# Designing a nanobody against adenosine 5'-phosphosulfate reductase

The target is bacterial adenosine 5'-phosphosulfate reductase.

Target sequence: MQTAFASQYTDTAEADDTGNSAGLSPGDIAALNAAYEPLEFGDRIRKVYEDFAPDKVLVTSSFAATSAYFLHIISSIRPEQEIAFIDTGYHFQETISYRDFLSGEYGLKVRALRAEDWKHDFTRKDKTWSHDPDFCCSINKVEPLENVKPNYHLWISSLMRWQTDHRSDMQIFEERRGIIKFNPMIDVTKEQREAYIRDHGLPFHPLVAEGYQSIGCTHCTVKGDGRAGRWIGKPKTECGLHL

Starting nanobody, numbered sequentially along the chain: QVQLQESGGGLVQAGGSLRLSCAASGSITSINPMGWYRQAPGKEREFVAGIALVRVTNYADSVKGRFTISRDNAKNTVYLQMNSLKPEDTAVYYCAVRDPSSVSGSTYDEKYWKYWGQGTQVTVSS

Predicted complex (target, then binder):
């Protein structure tokens, strides 16, 4: 008796139906959150490289005020991990210098993500940040990241719930615009982060000593507490990158 | 409680092929890593192959290129396709499931594989 082929369908039918590149269902994501919740952040990161193929993991950093914290942890656990830096073309020179310094100190492999030249040039000539900072961010931050996301299954960020009201409801694993987002440090407190930085002597961004607590683009950043120094005089509190 | 039922073992000539199956039931989800170990007569149990969530696979050096692990999450079933079998592949093959919350520095550390099947005999004749 000839055995019929078990299937004419692909093994990835479930992946195509989930709406994300990793092929995870909402039930899978809920199970991941439950399994990772009791782990401390270091173990979450170690475990994620067991559960996801390392070459399908995207890590981003802004090289901002306390980015050394996240970068030190990542490079200690996975030295081979490439760091994607979103280069808006509007960074402080101190940010560029800080990126280069940390890259040397931690042996980081850094890849710059940039807007298309003509789009960036438009925002520069138009001074888009001054009248439409959401559009400026969409061109110079969001779009460059969105262009590379299809190559990856998982996106790791350094977000913490206490950093803004918007982040208070975020989970360890979330599906966002076709990719699984992994927030291993979401429940790390400000005090815990400060203790780690102190205990390891990690360097702050140079502008921290100048009174900056949240550092972004030159046009949208001033001195201030928390994120209050970002987009002064605008209703904006997030750049939309993680929305 | 997780229960594991292996099948597909048997006698085969060197150079032949077998496909092992392991159906898991009970408190198991798609995110539980699954794998195969084997134990030859008079030897320690050794890792053969493992598969994690997004089809991340690992193989012992002795079976790379000859064995393929795969998983059907809808059936909670893991498969081991064994090709180009050799007499030294003769062993009892055990299916295993790992605790989804466990963190391992090595896929070979048996203490993180919480549930084990009864085993299925594979015998490769020369």
């Amino acid at each position: 008796m000839q055995t019929a082929f078990a299937s004419q369908y692909t093994d990835t039918a479930e992946a195509d139906d989930t709406g994300n590149s990793a092929g995870l269902s909402p039930g899978d994501i809920a199970a991941l959150n439950a399994a990772y919740e009791p782990l401390e952040f270091g173990d979450r990161i170690r475990k994620v490289y067991e559960d996801f193929a390392p070459d399908k993991v995207l890590v981003t950093s802004s090289f901002a005020a306390t980015s050394a914290y996240f970068l030190h942890i990542i490079s200690s656990i996975r030295p081979e991990q490439e760091i994607a830096f979103i280069d808006t073309g509007y960074h402080f020179q101190e940010t560029i210098s800080y990126r280069d310094f940390l890259s040397g100190e931690y042996g980081l492999k850094v890849r710059a993500l940039r807007a298309e030249d003509w789009k960036h040039d438009f925002t520069r000539k138009d001074k888009t940040w001054s009248h439409d900072p959401d559009f400026c961010c969409s061109i110079n931050k969001v779009e460059p990241l969105e262009n590379v996301k299809p190559n990856y299954h998982l996106w790791i960020s350094s977000l913490m719930r206490w950093q803004t009201d918007h982040r208070s409801d975020m989970q360890i694993f979330e599906e966002r615009r076709g990719i699984i987002k992994f927030n291993p440090m979401i429940d790390v407190t400000k005090e815990q982060r400060e203790a780690y930085i102190r205990d390891h002597g990690l360097p702050f961004h140079p502008l921290v000593a100048e009174g900056y607590q949240s550092i972004g683009c030159t046009h949208c950043t001033v001195k201030g507490d928390g994120r209050a120094g970002r987009w002064i005089g605008k209703p904006k509190t997030e750049c939309g990158l993680h929305l | 409680q997780v229960q594991l039922q292996e099948s597909g073992g048997g006698l085969v000539q060197a150079g032949g092929s077998l496909r092992l199956s392991c159906a898991a039931s009970g408190s198991i989800t798609s995110i539980n890593p699954m794998g195969w170990y084997r134990q030859a007569p008079g030897k320690e149990r050794e890792f053969v192959a493992g598969i994690a969530l997004v089809r991340v696979t690992n193989y012992a050096d002795s079976v790379k290129g000859r064995f393929t692990i795969s998983r059907d999450n809808a059936k909670n079933t893991v498969y081991l396709q064994m090709n180009s079998l050799k007499p030294e592949d003769t062993a009892v093959y055990y299916c295993a499931v790992r605790d989804p919350s466990s963190v391992s520095g090595s896929t070979y550390d048996e203490k993180y594989w919480k549930y084990w099947g009864q085993g299925t005999q594979v015998t490769v004749s020369s």

All structures and binding outcomes here are computed predictions, not assay measurements.

Round 1. Computed against the starting design, P33S with V56A was negative for binding. The nanobody's V56, in CDR2, had rested against target F52 and A53, while P33 in CDR1 only grazed target D51. The variant could not be placed with confidence. Alanine offers less nonpolar surface and serine is more flexible than proline, so either could have contributed.

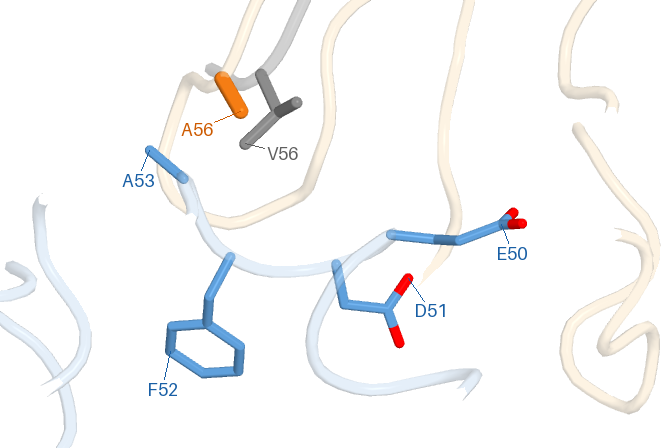
V56A near target E50, D51, F52 and A53, with the old side chain gray, the new one orange and target residues blue. Throughout, dashed lines are the polar contacts of just the one model drawn; the text goes by what most predictions agree on, which may be fewer bonds.

Round 2. Judged against the parent, still the starting design, the S102D and V103K variant had a looser predicted hold. In CDR3, the backbone of S102 had hydrogen-bonded to target K47, and V103 had nestled against target L39 and K47. No reliable pose emerged. A lysine at 103 may be unwelcome beside a leucine and another lysine, though the aspartate was not tested separately.

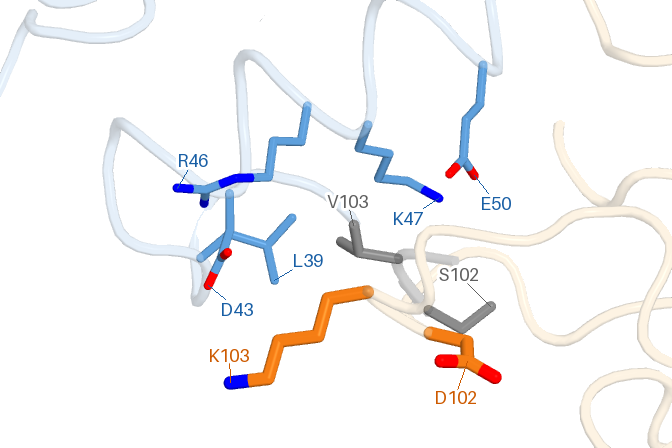
V103K and S102D near target L39, D43, R46, K47 and E50.

Round 3. Following S102T and Y112D, both in CDR3, the nanobody was predicted to bind more strongly. The pose shifted: T102 only brushed target K47 and E50, giving up the backbone hydrogen bond to K47, while the nanobody's P100 gained contact with target A35. Position 112 had no lasting contact before or after. These contacts do not clearly explain the gain, and both mutations were carried into the new parent.

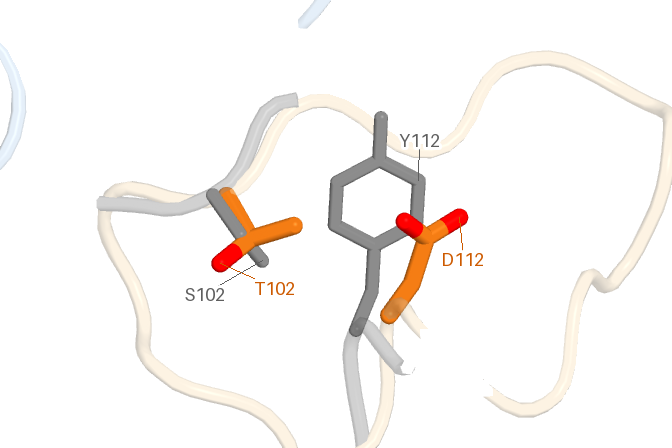
S102T and Y112D, with no target residue near enough to be drawn.

Round 4. Predicted affinity following S30K and S101W turned out far lower than the parent's. S30 in CDR1 had hydrogen-bonded to target D28, and S101 in CDR3 to the backbone of target A35. The variant had no dependable pose. Lysine might seem a natural partner for D28, but it is much longer than serine, and tryptophan may not fit where a small hydroxyl approaches a helix backbone.

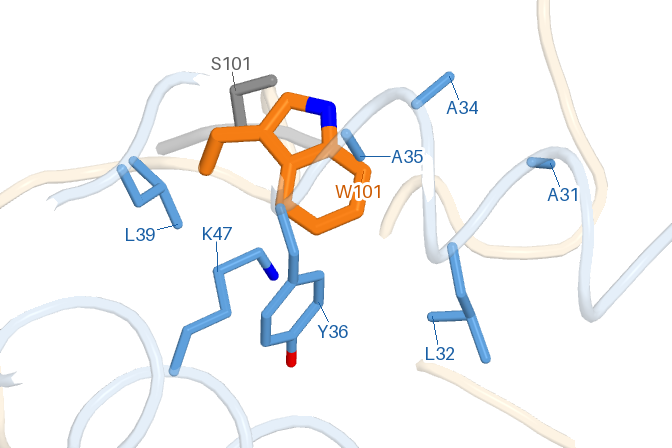
S101W, overlaid on the parent's pose, near target A31, A34, A35 and L39.

Round 5. Computed against the parent, I31L with A52Y was strongly negative for binding. The nanobody's I31, in CDR1, had lain against A31 and L32 on a target helix, and its A52, in CDR2, had just reached target E50 and D51. The variant's placement was uncertain. Leucine branches differently from isoleucine and tyrosine needs far more room than alanine, so either may have spoiled the fit.

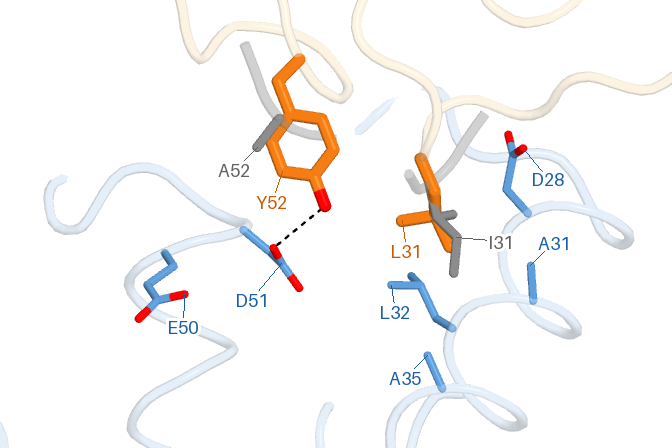
I31L and A52Y near target D28, A31, L32, E50 and D51.

Round 6. Judged against the parent, the L53F and T102N variant had a much looser predicted hold. L53 in CDR2 had occupied a hydrophobic patch formed by target L24, L32 and F52, whereas T102 made only glancing contact with target K47 and E50. No trustworthy pose was found. Phenylalanine keeps the greasy character, but its rigid ring may be the wrong shape, and the asparagine could also have contributed.

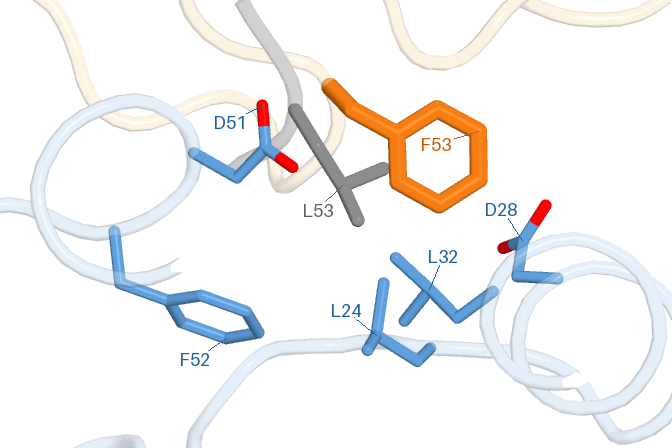
L53F near target L24, L32 and F52.

Round 7. Following L53M and G105L, the nanobody was predicted to bind far more weakly than the parent. L53 had filled that same patch, and the backbone of G105 in CDR3 had hydrogen-bonded to target E50. The variant did not settle into a confident pose. Glycine allows backbone angles that leucine resists, so the loop may have been distorted, or flexible methionine may have served the patch less well.

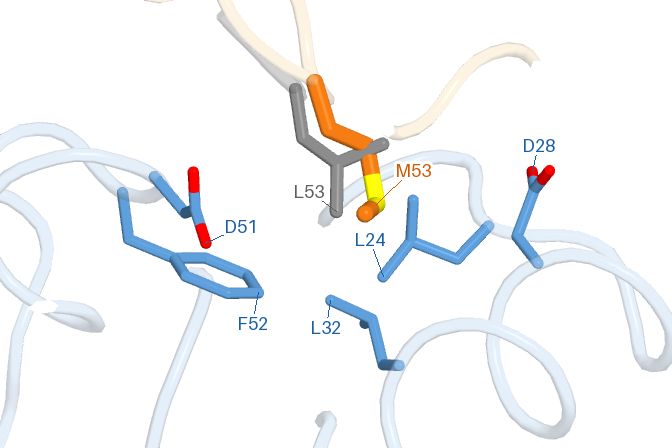
L53M, overlaid on the parent's pose, near target L24, L32 and F52.

Round 8. Predicted affinity following I31Y alone turned out far lower. The parent's isoleucine had leaned on target A31 and L32, but with tyrosine there was no reliable pose from which to read new contacts. The loss belonged to this one mutation, perhaps because this particular parent could not adjust to the larger ring.

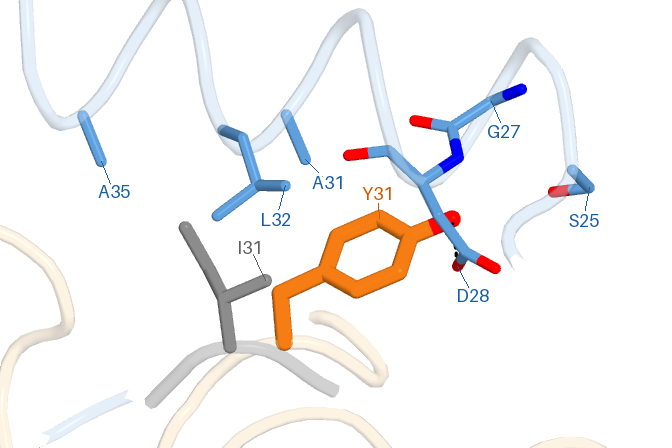
I31Y near target G27, D28, A31 and L32.

Round 9. Computed against the parent, S30R with T102K was strongly negative for binding. S30 had hydrogen-bonded to target D28, and T102 had skimmed target K47 and E50. The variant could not be positioned confidently. As in round 4, a long basic residue at 30 accompanied a loss despite the nearby acid, although here the new lysine might also have been repelled by target K47.

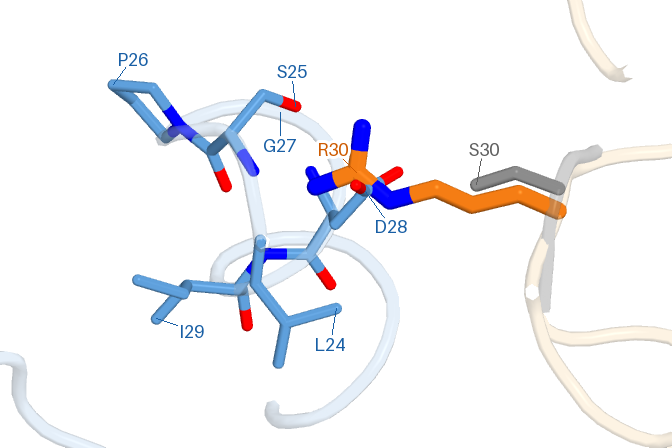
S30R, overlaid on the parent's pose, near target S25, G27 and D28.

Round 10. Judged against the parent, the I31L and V103G variant had a far looser predicted hold. I31 had contacted target A31 and L32, and V103 had sat among target L39, D43, R46 and K47. No convincing pose resulted. Glycine removes that valine's side chain entirely, a plausible cost, but I31L had also been part of the large drop in round 5.

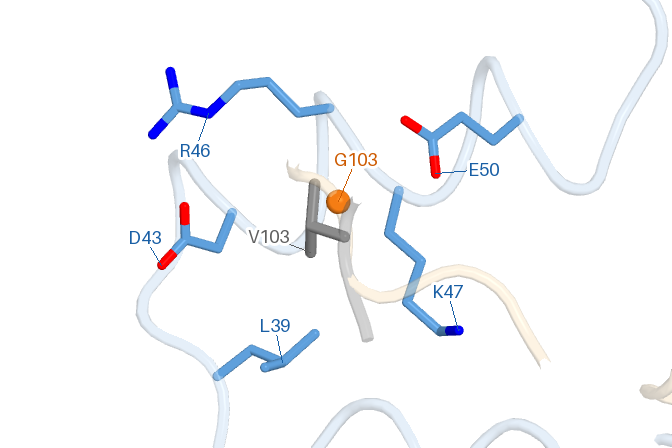
V103G near target L39, D43, R46 and K47.

Round 11. Following V54L, the nanobody was predicted to bind more weakly than the parent. Leucine at this CDR2 position touched the same target residues as valine: A22, F52 and H153. The extra carbon brought no new partner, and the contacts leave the decline unexplained.

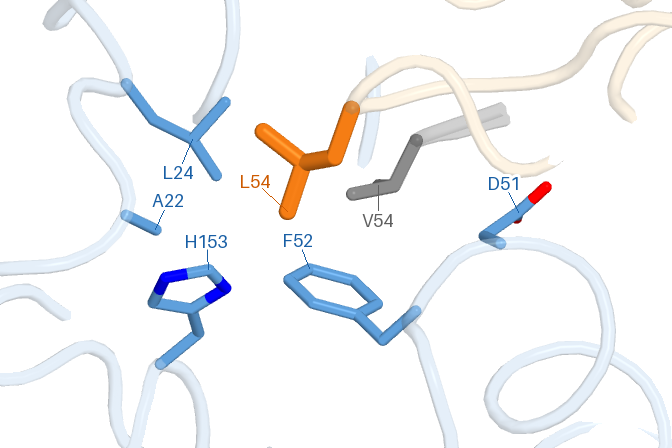
V54L near target A22, L24, F52 and H153.

Round 12. Predicted affinity following V56Y turned out higher. Valine had reached target F52 and A53, and tyrosine extended that footprint to E50 and P54. The nanobody's A52 now pressed against target D51, L53 formed a backbone-to-backbone hydrogen bond with D51, and T102 gained a backbone hydrogen bond to target K47. An unfavorable approach between the positive charges of nanobody R98 and target K47 also disappeared. The broad ring probably seated CDR2 better on this target loop, and the variant became the parent.

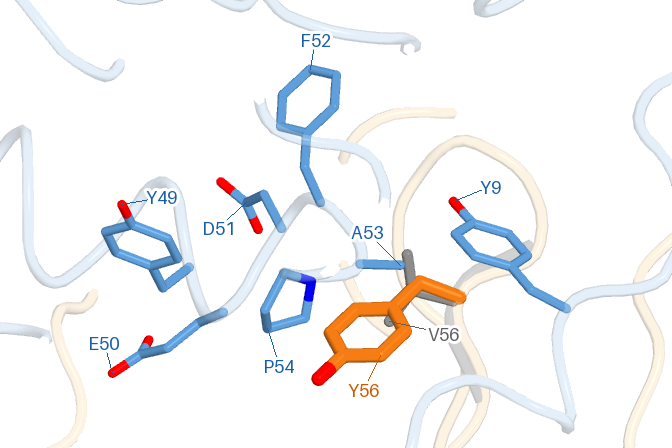
V56Y, with the earlier nanobody overlaid on the new pose, near target E50, F52, A53 and P54.

Round 13. Computed against the new parent, V103I with S104G was negative for binding. In CDR3, I103 kept valine's contacts with target L39, D43 and K47, and G104 kept the backbone hydrogen bond to target E50. However, the nanobody's P100 lost touch with target A35. Extra bulk at 103 or extra flexibility at 104 may have nudged the loop.

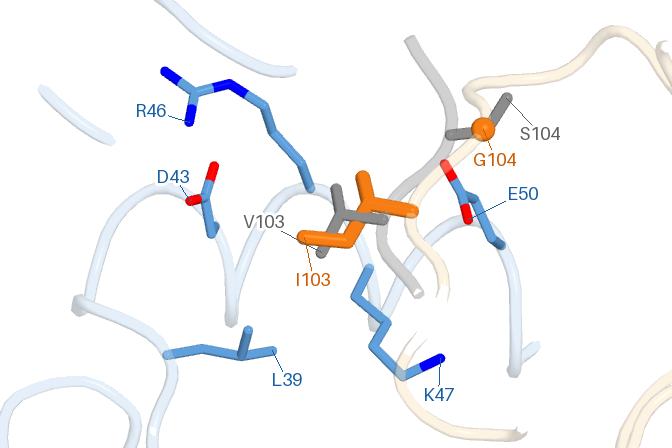
V103I and S104G near target L39, D43, K47 and E50.

Round 14. Judged against the parent, the I31Y and D109R variant had a firmer predicted hold. I31 had contacted target D28, A31 and L32. In a shifted pose, Y31 lay against D28 and A31 and hydrogen-bonded to D28 and to the backbone of G27 and D28. Position 109 in CDR3 made no persistent contact either way. The nanobody's L53 gained target A31 and V54 gained target L24 and L32, while S30 lost its bond to D28 and L53 lost its contacts with D51. Since I31Y had fared badly in round 8, tyrosine probably needed Y56, R109 or both to work here. Both mutations were carried forward.

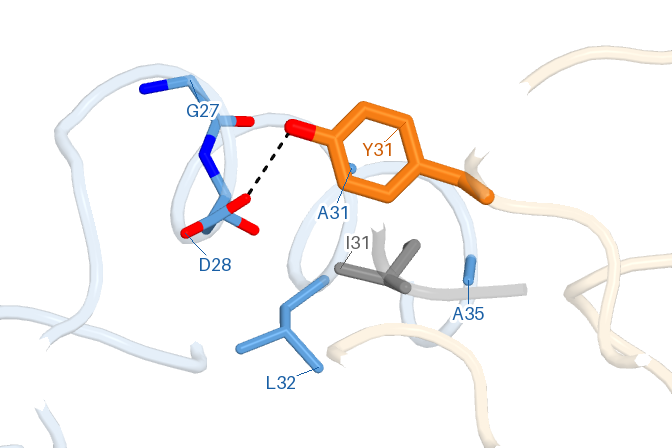
I31Y near target G27, D28, A31 and L32.

Round 15. Following A52G, the nanobody was predicted to bind about as strongly as before. The CDR2 alanine had only brushed target E50 and D51, and glycine made no consistent contact, suggesting that the methyl group contributed little. The parent was kept.

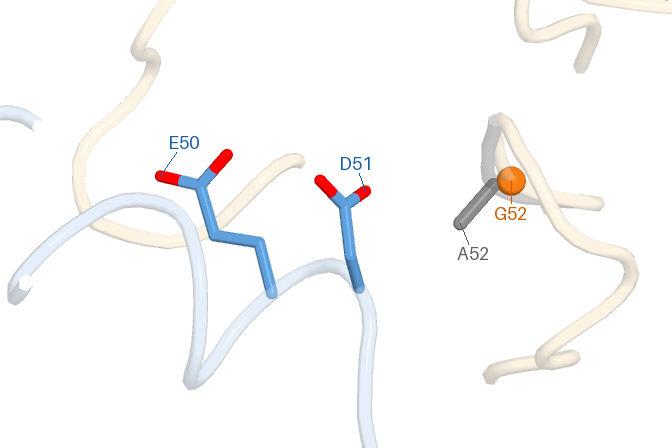
A52G near target E50 and D51.

Round 16. Predicted affinity following R55S and S101D turned out far lower than the parent's. R55 in CDR2 had formed a salt bridge with target D28, and S101 had rested on target A35 while hydrogen-bonding to its backbone. The variant had no reliable pose. Serine cannot make that salt bridge, and aspartate cannot normally donate a side-chain hydrogen bond, so two polar anchors may have gone at once.

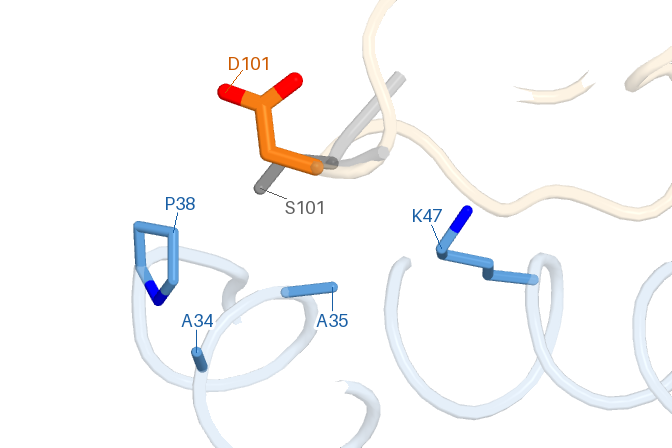
S101D, overlaid on the parent's pose, near target A34, A35, P38 and K47.

Round 17. Computed against the parent, A52R with Y56S was strongly negative for binding. The nanobody's A52 had grazed target E50 and D51, and Y56 had covered target D51, F52 and A53. No confident placement emerged. Serine gave up the ring that helped in round 12, and arginine may have been too large for position 52 despite the neighboring acids.

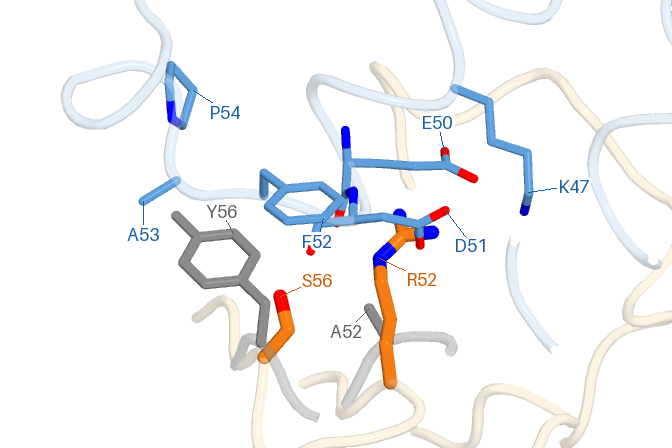
Y56S and A52R, overlaid on the parent's pose, near target E50, D51, F52 and A53.

The best design came from round 14 and carried I31Y, V56Y, S102T, D109R and Y112D. It had a confidently modelled interface and was predicted to bind far better than the start.

Final sequence: QVQLQESGGGLVQAGGSLRLSCAASGSITSYNPMGWYRQAPGKEREFVAGIALVRYTNYADSVKGRFTISRDNAKNTVYLQMNSLKPEDTAVYYCAVRDPSTVSGSTYREKDWKYWGQGTQVTVSS

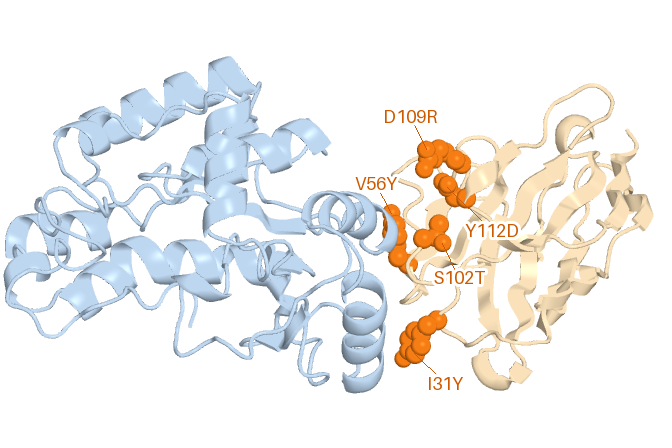
The final complex, with the target pale blue, the nanobody pale orange and side chains that differ from the start as orange spheres.

For this target, the predictions favor an aromatic ring at nanobody position 56, lying across target D51, F52 and A53. That was the only gain isolated to one mutation. They also favor compact hydrophobic residues at 53 and 54, leucine and valine, against target L24, A31 and L32. Target D28 is met by the nanobody's R55 and Y31, though that tyrosine was favored only alongside Y56 and R109.

In CDR3, the predictions favor keeping R98 for its salt bridge to target E50, a small hydrogen-bond donor at 101 against target A35, and valine at 103 against target L39, D43 and K47. Loop shape appears to matter too, since the backbones of P100 and T102 bond to target K47, and those of S104 and G105 to target E50.

The predictions argue against leucine at 54. More tentatively, because these changes came in pairs, they discourage bulky residues at 52, 101 and 105, long basic ones at 30, leucine at 31, small ones at 56, and replacing L53, R55 or V103. A nearby opposite charge on the target was not enough to make a mutation favorable in the predictions.